# Mutating a minibinder against a peptidase

The target is a peptidase, possibly a single domain of it: MNDTKTPGRTPDEQPANGQVETRDWHPDEQPGDSPDAVDGESAHFTPDEADAIQLYIDQLKVLLGLERWDVFLSATPSDEGTNASVHPVYGRHVVPIAVNKDWWSYSPRVQRNTLVHELLHVVHNRQTEVIRTTAQTKAVWTTFERETELMVDHLAGVLDVYMPWPIKPDDVALMRSMKTGPFAEESE

The starting binder: MSYSDITDETIEEILRELERKFGIDSSRYRDLSRSDLYLIHIAYRYFGFNQKQLAEFIERLKKR

Predicted structure:
């Protein structure tokens, strides 16, 4: 059976089919890439900063229809050269998001677009899991990753204009102070 | 139905909830930005602000 839906295969090259198919290569599917830092040390963010990011993630995920997903800020920053990254736990509705250690140097527009982009990967995660478990070669996986990134990048550009602006650490500090300060009393 | 209609419905739900639960005339807050209305929602839902706290928070947001 000649499967014409398999991209990138050319019979005139006659590569040793076993070389590609006998490799035990798989996309990284380790849920053990737990981005949780040891001892909850978001050492690069203050509590108000970390809470601002987390509250904004919670807000955006509701607007994107992801309420049943547990999406949380990783204590571990994203790699240098990336603005953020997502690390879905295979087969679960759990997604750590890592952001760059320089996150607060980004403009609000970049922060919003970046998180919408990462959350769109969560929307797409079930398709990603199908390809992760069924891809026969690295070329199939790499093509899927590239095309997914292009789609997500485009959709983020369309959708982010409808999202609220990011929550700021000063907003969190204000709300926290009003909860515990003179306004916390309720005697009338 | 566009995505902006969906987000507008979310804002309307927030405003109705403020009016229903706290007796706040939500029409007086429609001139706040959508992002400020989402902050009011966070203050209510996640920080547990009561009516007095919300009224003060709204006034501070108006001054910004």
């Amino acid at each position: 059976m000649n499967d014409t839906k398999t991209p990138g295969r050319t019979p005139d090259e006659q590569p040793a089919n076993g070389q590609v198919e006998t490799r035990d290569w798989h996309p990284d599917e380790q849920p053990g890439d737990s981005p949780d830092a040891v001892d909850g040390e978001s050492a690069h963010f203050t509590p108000d900063e970390a809470d601002a990011i987390q509250l904004y993630i919670d807000q955006l995920k509701v607007l994107l229809g992801l309420e049943r997903w547990d999406v949380f800020l990783s204590a571990t920053p994203s790699d240098e050269g990336t603005n953020a990254s997502v690390h879905p736990v295979y087969g679960r509705h759990v997604v750590p998001i890592a952001v760059n250690k320089d996150w607060w140097s980004y403009s609000p527009r970049v922060q919003r677009n970046t998180l919408v982009h990462e959350l769109l990967h969560v929307v797409h995660n079930r398709q990603t899991e199908v390809i992760r478990t069924t891809a026969q070669t690295k070329a199939v996986w790499t093509t899927f990753e590239r095309e997914t990134e292009l789609m997500v990048d485009h959709l983020a550009g369309v959708l982010d204009v409808y999202m609220p602006w990011p929550i700021k650490p000063d907003d969190v500090a204000l709300m926290r102070s009003m909860k515990t300060g003179p306004f916390a009393e309720e005697s009338e | 139905m566009s995505y902006s209609d969906i987000t507008d419905e979310t804002i309307e739900e927030i405003l109705r909830e403020l009016e229903r639960k706290f007796g706040i005339d939500s029409s007086r807050y429609r001139d706040l930005s959508r992002s400020d209305l989402y902050l009011i929602h966070i203050a209510y839902r996640y920080f547990g602000f009561n009516q007095k706290q919300l009224a003060e928070f709204i006034e501070r947001l108006k001054k910004r």

All structures and binding outcomes here are computed predictions, not measurements.

## Step 1: S to D at position 35, R to K at position 60

Binder S35 touches target P164 and W165, while binder R60 lies against target L174 and M178. Status of these mutations: predicted affinity greatly diminished, so the starting design remains the parent sequence.

D35 has no steady contact, K60 keeps only M178, and the binder shifts, loosening its first helix from the target. Either mutation could be responsible.

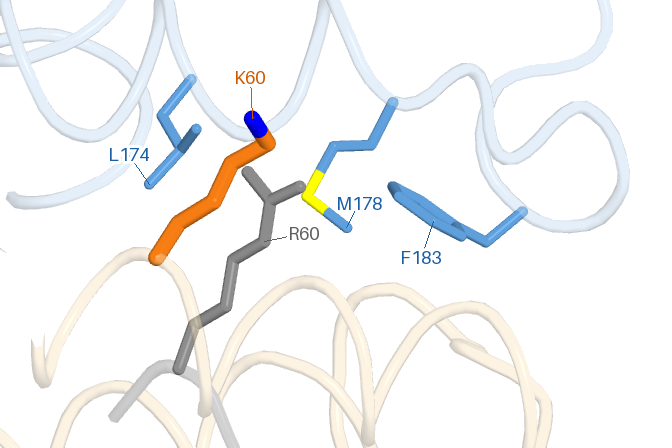
R to K at position 60 near target L174, M178 and F183, with the old side chain gray, the new orange and the target blue. In every panel, a dashed line is a polar contact in that particular model; the description keeps to bonds found in a majority of the models.

## Step 2: T to V at position 7, L to I at position 15, R to I at position 60

Binder T7 grazes target L63 and Y162, L15 has no steady target contact, and R60 meets target L174 and M178. There is reason to expect that these mutations strengthen binding, and all three enter the parent sequence.

I60 keeps both partners, V7 skims Y162, and I15 stays off the interface. Isoleucine plausibly suits the nonpolar patch better than charged arginine, though its effect is not isolated.

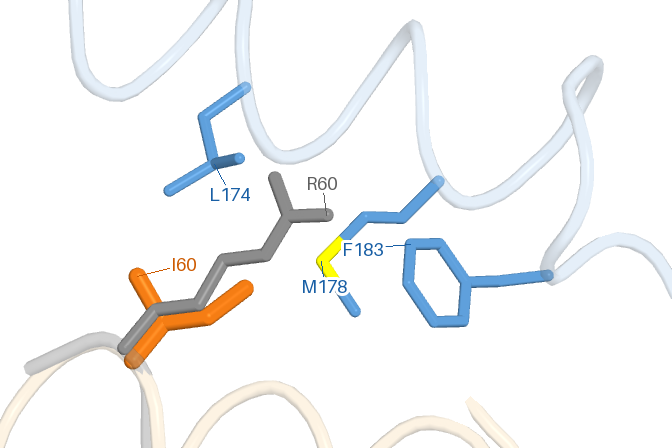
R to I at position 60, with target L174, M178 and F183.

## Step 3: E to A at position 12, Y to L at position 38

Binder E12 is off the interface. Y38 rests against target L63 and P164, and its backbone hydrogen-bonds to target Q59. Predicted affinity worsens, and the pair is dropped.

L38 touches Q59 and P164 but loses L63 and the hydrogen bond, perhaps because leucine lacks the ring's reach.

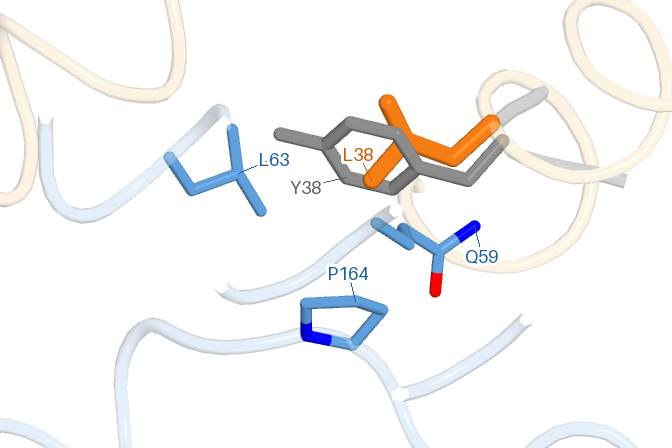
Y to L at position 38, with target Q59, L63 and P164.

## Step 4: L to Y at position 39, F to I at position 47, N to H at position 50

Binder L39 contacts target I167 and D171, F47 contacts target L55, M175 and R176, and N50 has no steady partner. Status of the trio: predicted affinity far below the parent sequence.

Y39 adds hydrogen bonds to target K168 and D171, and H50 reaches target E186. I47 gains target K179 but loses L55 and R176. The lost aromatic packing may outweigh the additions.

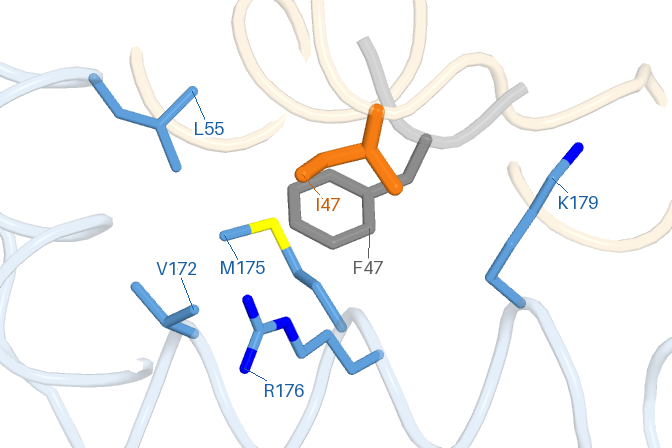
F to I at position 47, with target L55, M175, R176 and K179.

## Step 5: Y to N at position 38, N to R at position 50, E to T at position 56

Binder Y38 spans target L63 and P164, N50 sits free of the target, and E56 touches target F183. There is reason to expect much weaker binding, so the parent sequence stays.

T56 adds target M178, but N38 only hydrogen-bonds to target Q59, and binder Y3 and T10 lose hold of L63. The ring at 38 may help seat the first helix.

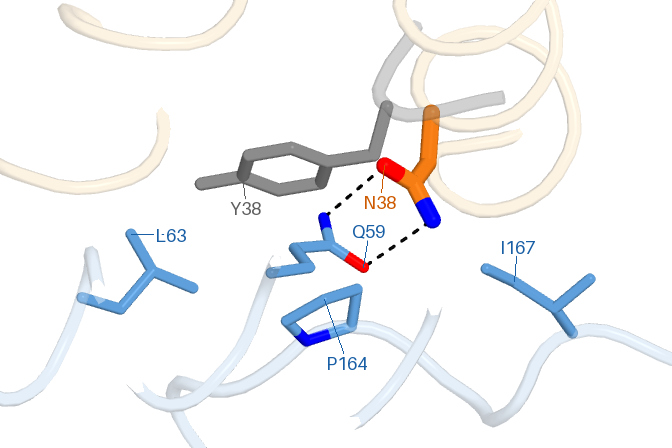
Y to N at position 38, with target Q59, L63 and P164.

## Step 6: R to E at position 30, S to D at position 35

Binder R30 lies in a loop off the interface, and S35 hydrogen-bonds to the backbone of target W165. Computed affinity worsens, and neither mutation is kept.

D35 preserves that bond and adds target P164, so the contacts do not explain the decline.

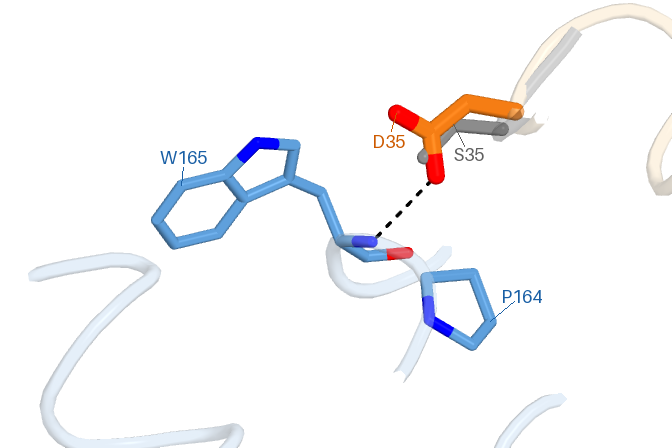
S to D at position 35, with target P164 and W165.

## Step 7: V to L at position 7, I to M at position 60

Binder V7 brushes target Y162, and I60 covers target L174 and M178. Status of the pair: predicted affinity diminished versus the parent sequence.

L7 settles against target L63 and Y162, and M60 keeps both partners. Nothing in these contacts accounts for the loss, although flexible methionine may cost more to immobilize.

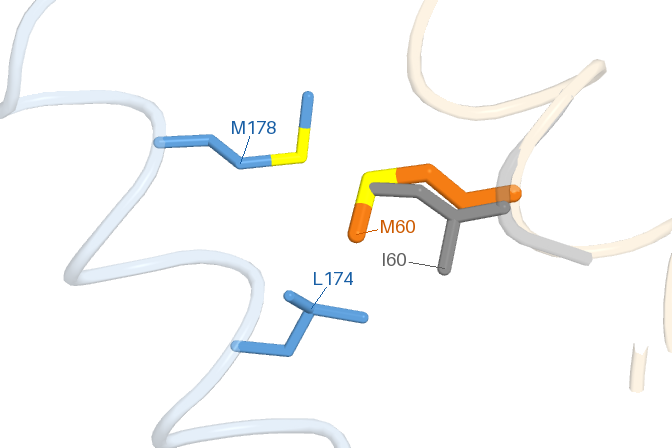
I to M at position 60, with target L174 and M178.

## Step 8: S to W at position 35, Q to D at position 53

Both binder residues hydrogen-bond to the target backbone, S35 at W165 and Q53 at M178 and F183. Binding is expected to weaken, and the mutations are discarded.

W35 spreads over target M163, P164 and W165, and D53 forms a salt bridge with target K179. These gains apparently fail to replace the lost backbone bonds.

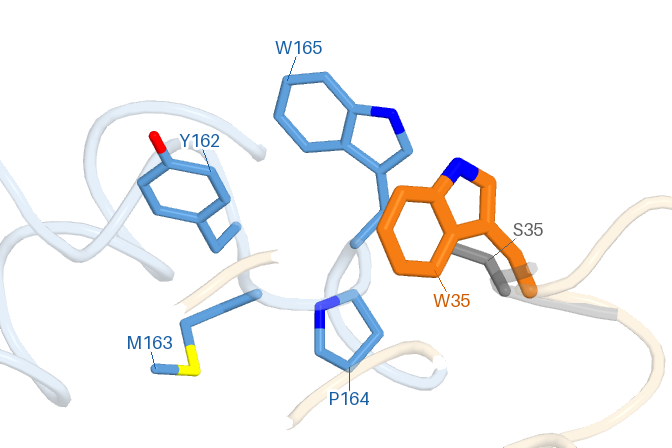
S to W at position 35, with target M163, P164 and W165.

## Step 9: T to S at position 10, L to K at position 39, N to Y at position 50

Binder T10 meets target L63, L39 meets target I167 and D171, and N50 is unengaged. Modelled affinity worsens sharply, leaving the parent sequence unchanged.

K39 forms a salt bridge with D171 but leaves I167, and S10 scarcely reaches L63. Lost nonpolar contact is a likely cause.

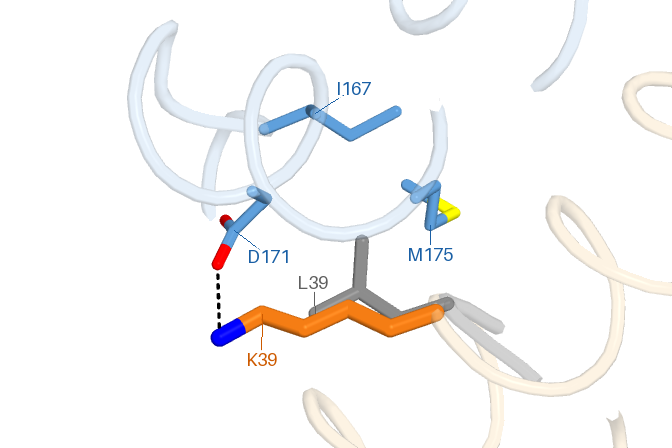
L to K at position 39, with target I167, D171 and M175.

## Step 10: L to I at position 37, Y to L at position 38

Binder L37 has no steady target contact, while Y38 touches target Q59, L63 and P164. Status of the pair: predicted affinity roughly retained, and the parent sequence stays.

L38 keeps only P164, while binder Q53 gains packing against target F183. Leucine can thus be tolerated here, though the contacts do not clearly explain the difference from step 3.

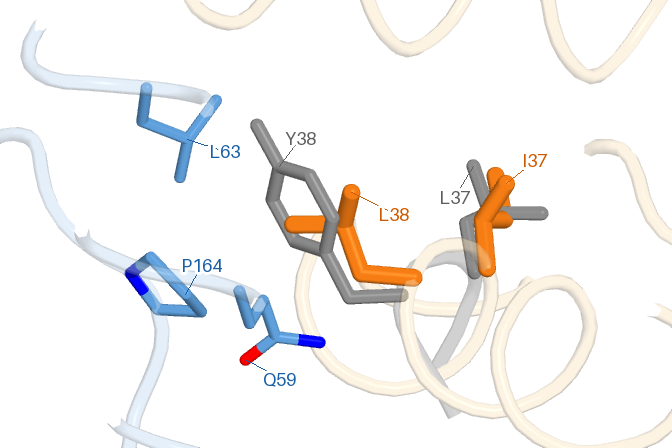
Y to L at position 38 and L to I at position 37, with target Q59, L63 and P164.

## Step 11: L to S at position 39, I to F at position 42, F to M at position 49

Binder L39 and I42 share target I167, and I42 also touches target L55, Q59 and M175. F49 covers target M175, M178 and K179. There is reason to expect far weaker binding, and the set is rejected.

The binder cannot be placed reliably, so its new contacts are unknown. Reshaping three nonpolar side chains together probably spoils the fit.

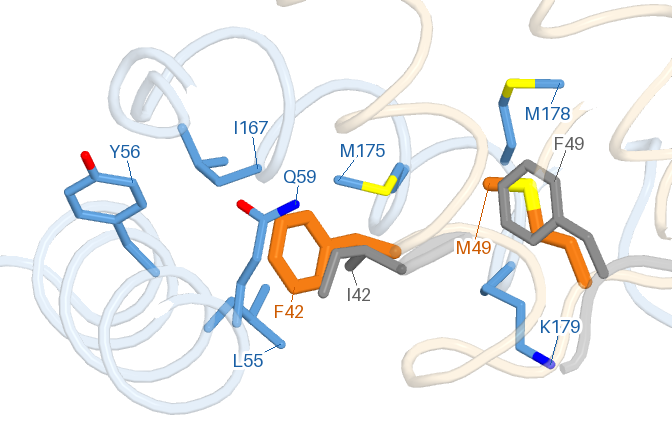
I to F at position 42 and F to M at position 49, with target L55, I167, M175 and M178.

## Step 12: T to V at position 10, R to P at position 34, S to D at position 35

Binder T10 touches target L63, R34 grazes target V161 and Y162, and S35 bonds to target W165. Predicted affinity is about maintained, and nothing is carried forward.

V10 keeps L63, D35 keeps the backbone bond, and P34 gives up only marginal contacts, which fits the neutral result.

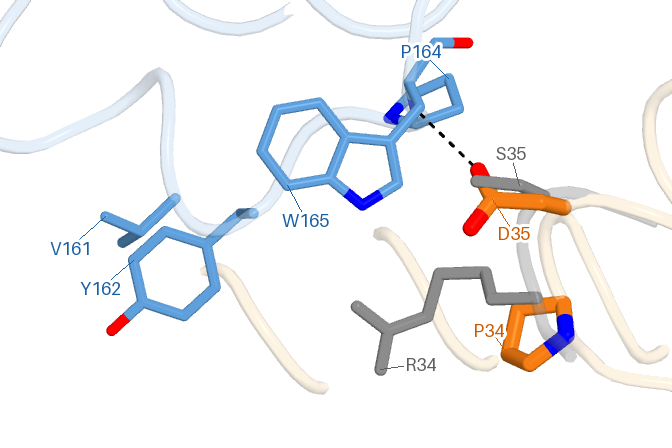
S to D at position 35 and R to P at position 34, with target V161, Y162, P164 and W165.

## Step 13: Y to M at position 3, A to I at position 43, F to E at position 49

Binder Y3 nestles among target L159, Y162 and M163. A43 skims target M175, and F49 covers target M175, M178 and K179. Status of the trio: predicted affinity far below the parent sequence.

No dependable complex emerges. A charge facing the methionines could be costly, as could the lost rings or added bulk at 43.

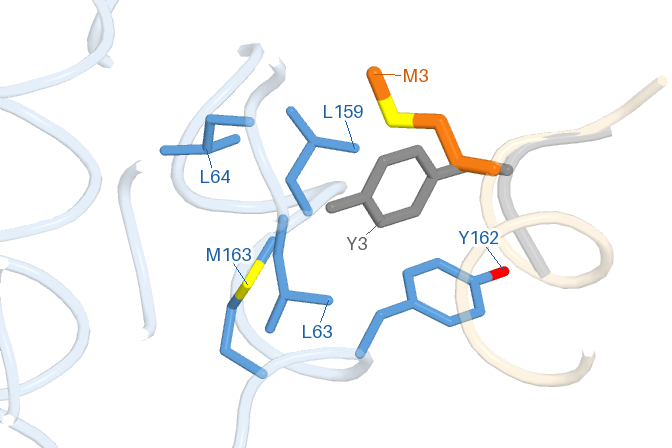
Y to M at position 3, overlaid on the parent's pose, with target L63, L159, Y162 and M163.

## Step 14: Y to Q at position 3, F to V at position 57

Binder Y3 also hydrogen-bonds to the backbone of target L63, and F57 lies across target L174, M175 and M178. Binding is expected to be much weaker, so both mutations are dropped.

Q3 keeps tyrosine's partners, but V57 reaches only M178, and binder I42 loses M175. This suggests that 57 needs bulk, although losing the ring at 3 may contribute.

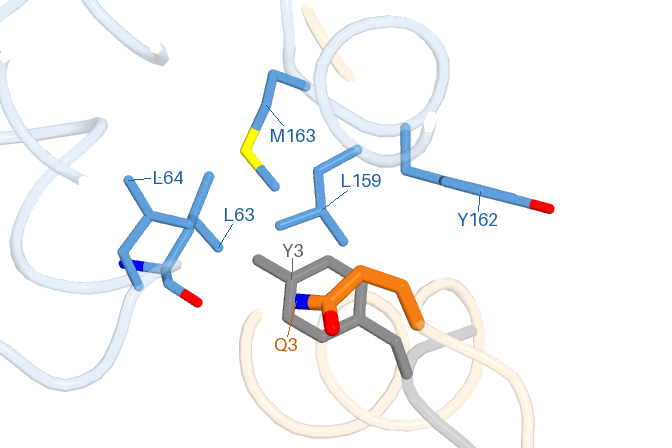
Y to Q at position 3, with target L63, L159, Y162 and M163.

## Step 15: T to V at position 10, I to T at position 42

Binder T10 touches target L63, and I42 contacts target L55, Q59, I167 and M175. Predicted affinity improves, and both mutations join the parent sequence.

V10 adds target V62. T42 loses I167 but keeps L55 and M175 and hydrogen-bonds to Q59. Threonine's methyl and hydroxyl may suit this partly polar site, though neither mutation is tested alone.

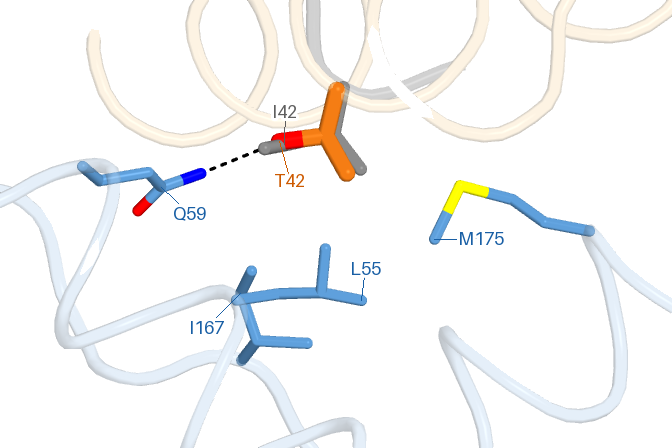
I to T at position 42, with target L55, Q59, I167 and M175.

## Step 16: M to Q at position 1, Y to L at position 38

Binder M1 is off the interface, and Y38 still spans target L63 and P164. Status of the pair: predicted affinity diminished, so the parent sequence stands.

L38 again loses L63, and binder V7 leaves target Y162. A new salt bridge from binder K52 to target E186 apparently does not compensate.

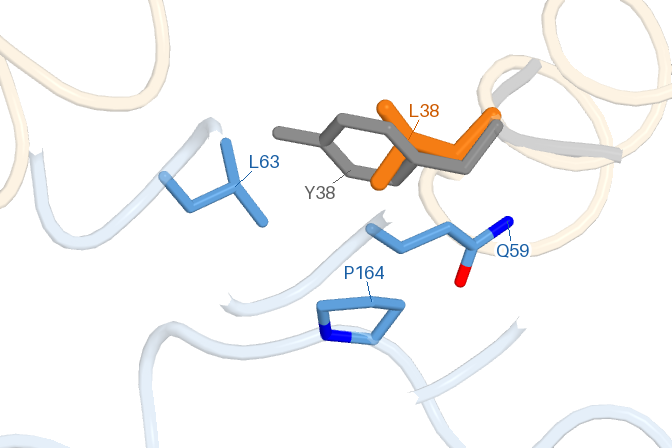
Y to L at position 38, with target Q59, L63 and P164.

## Step 17: S to N at position 2, S to P at position 26, S to D at position 35

Binder S2 and S26 lack steady target contacts, while S35 touches target P164 and bonds to target W165. There is reason to expect binding neither stronger nor weaker, and the parent sequence stays.

D35 reproduces serine's contacts and the other two remain unengaged, which probably explains the similarity.

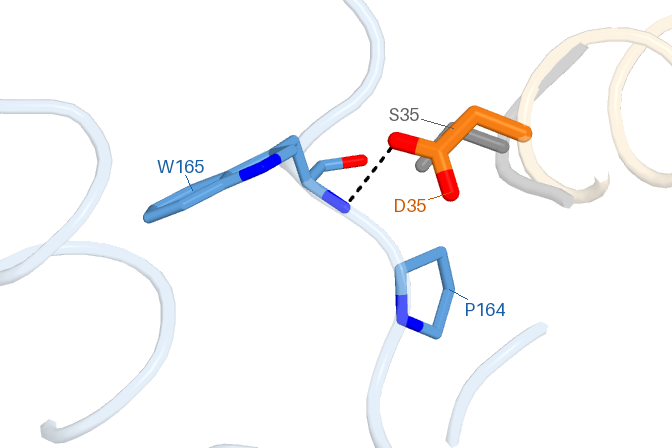
S to D at position 35, with target P164 and W165.

## The final design and what the target wants

The best design combines steps 2 and 15 and is predicted to bind far better than the start: MSYSDIVDEVIEEIIRELERKFGIDSSRYRDLSRSDLYLIHTAYRYFGFNQKQLAEFIEILKKR

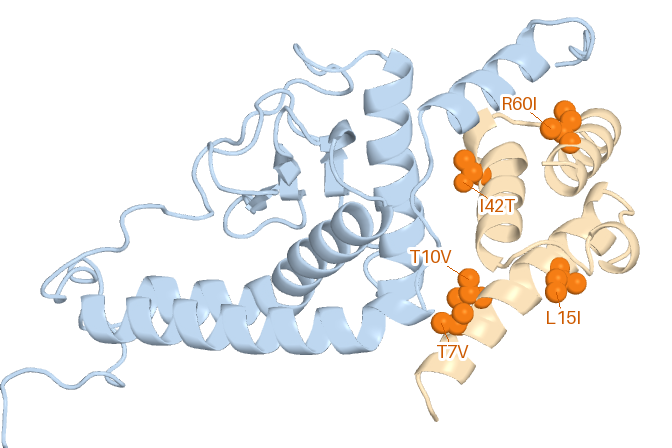
The final complex, with the target pale blue, the binder pale orange and mutated side chains as orange spheres.

Because mutations come in groups, the preferences at single positions are inferences. The predictions favor nonpolar cover over target L174, M175 and M178, supplied by binder F47, F49, F57 and I60. Around target L63 they favor binder Y3, V10 and Y38, and against target I167, binder L39.

Polar groups are favored where they find hydrogen-bond partners: binder T42 with target Q59, and binder S35 and Q53 with the target backbone. Aspartate at 35 and leucine at 38 are sometimes tolerated but never accompany a gain.

The predictions argue against shrinking the aromatic side chains, placing charge on the methionine patch, or trading packing and backbone bonds for a salt bridge.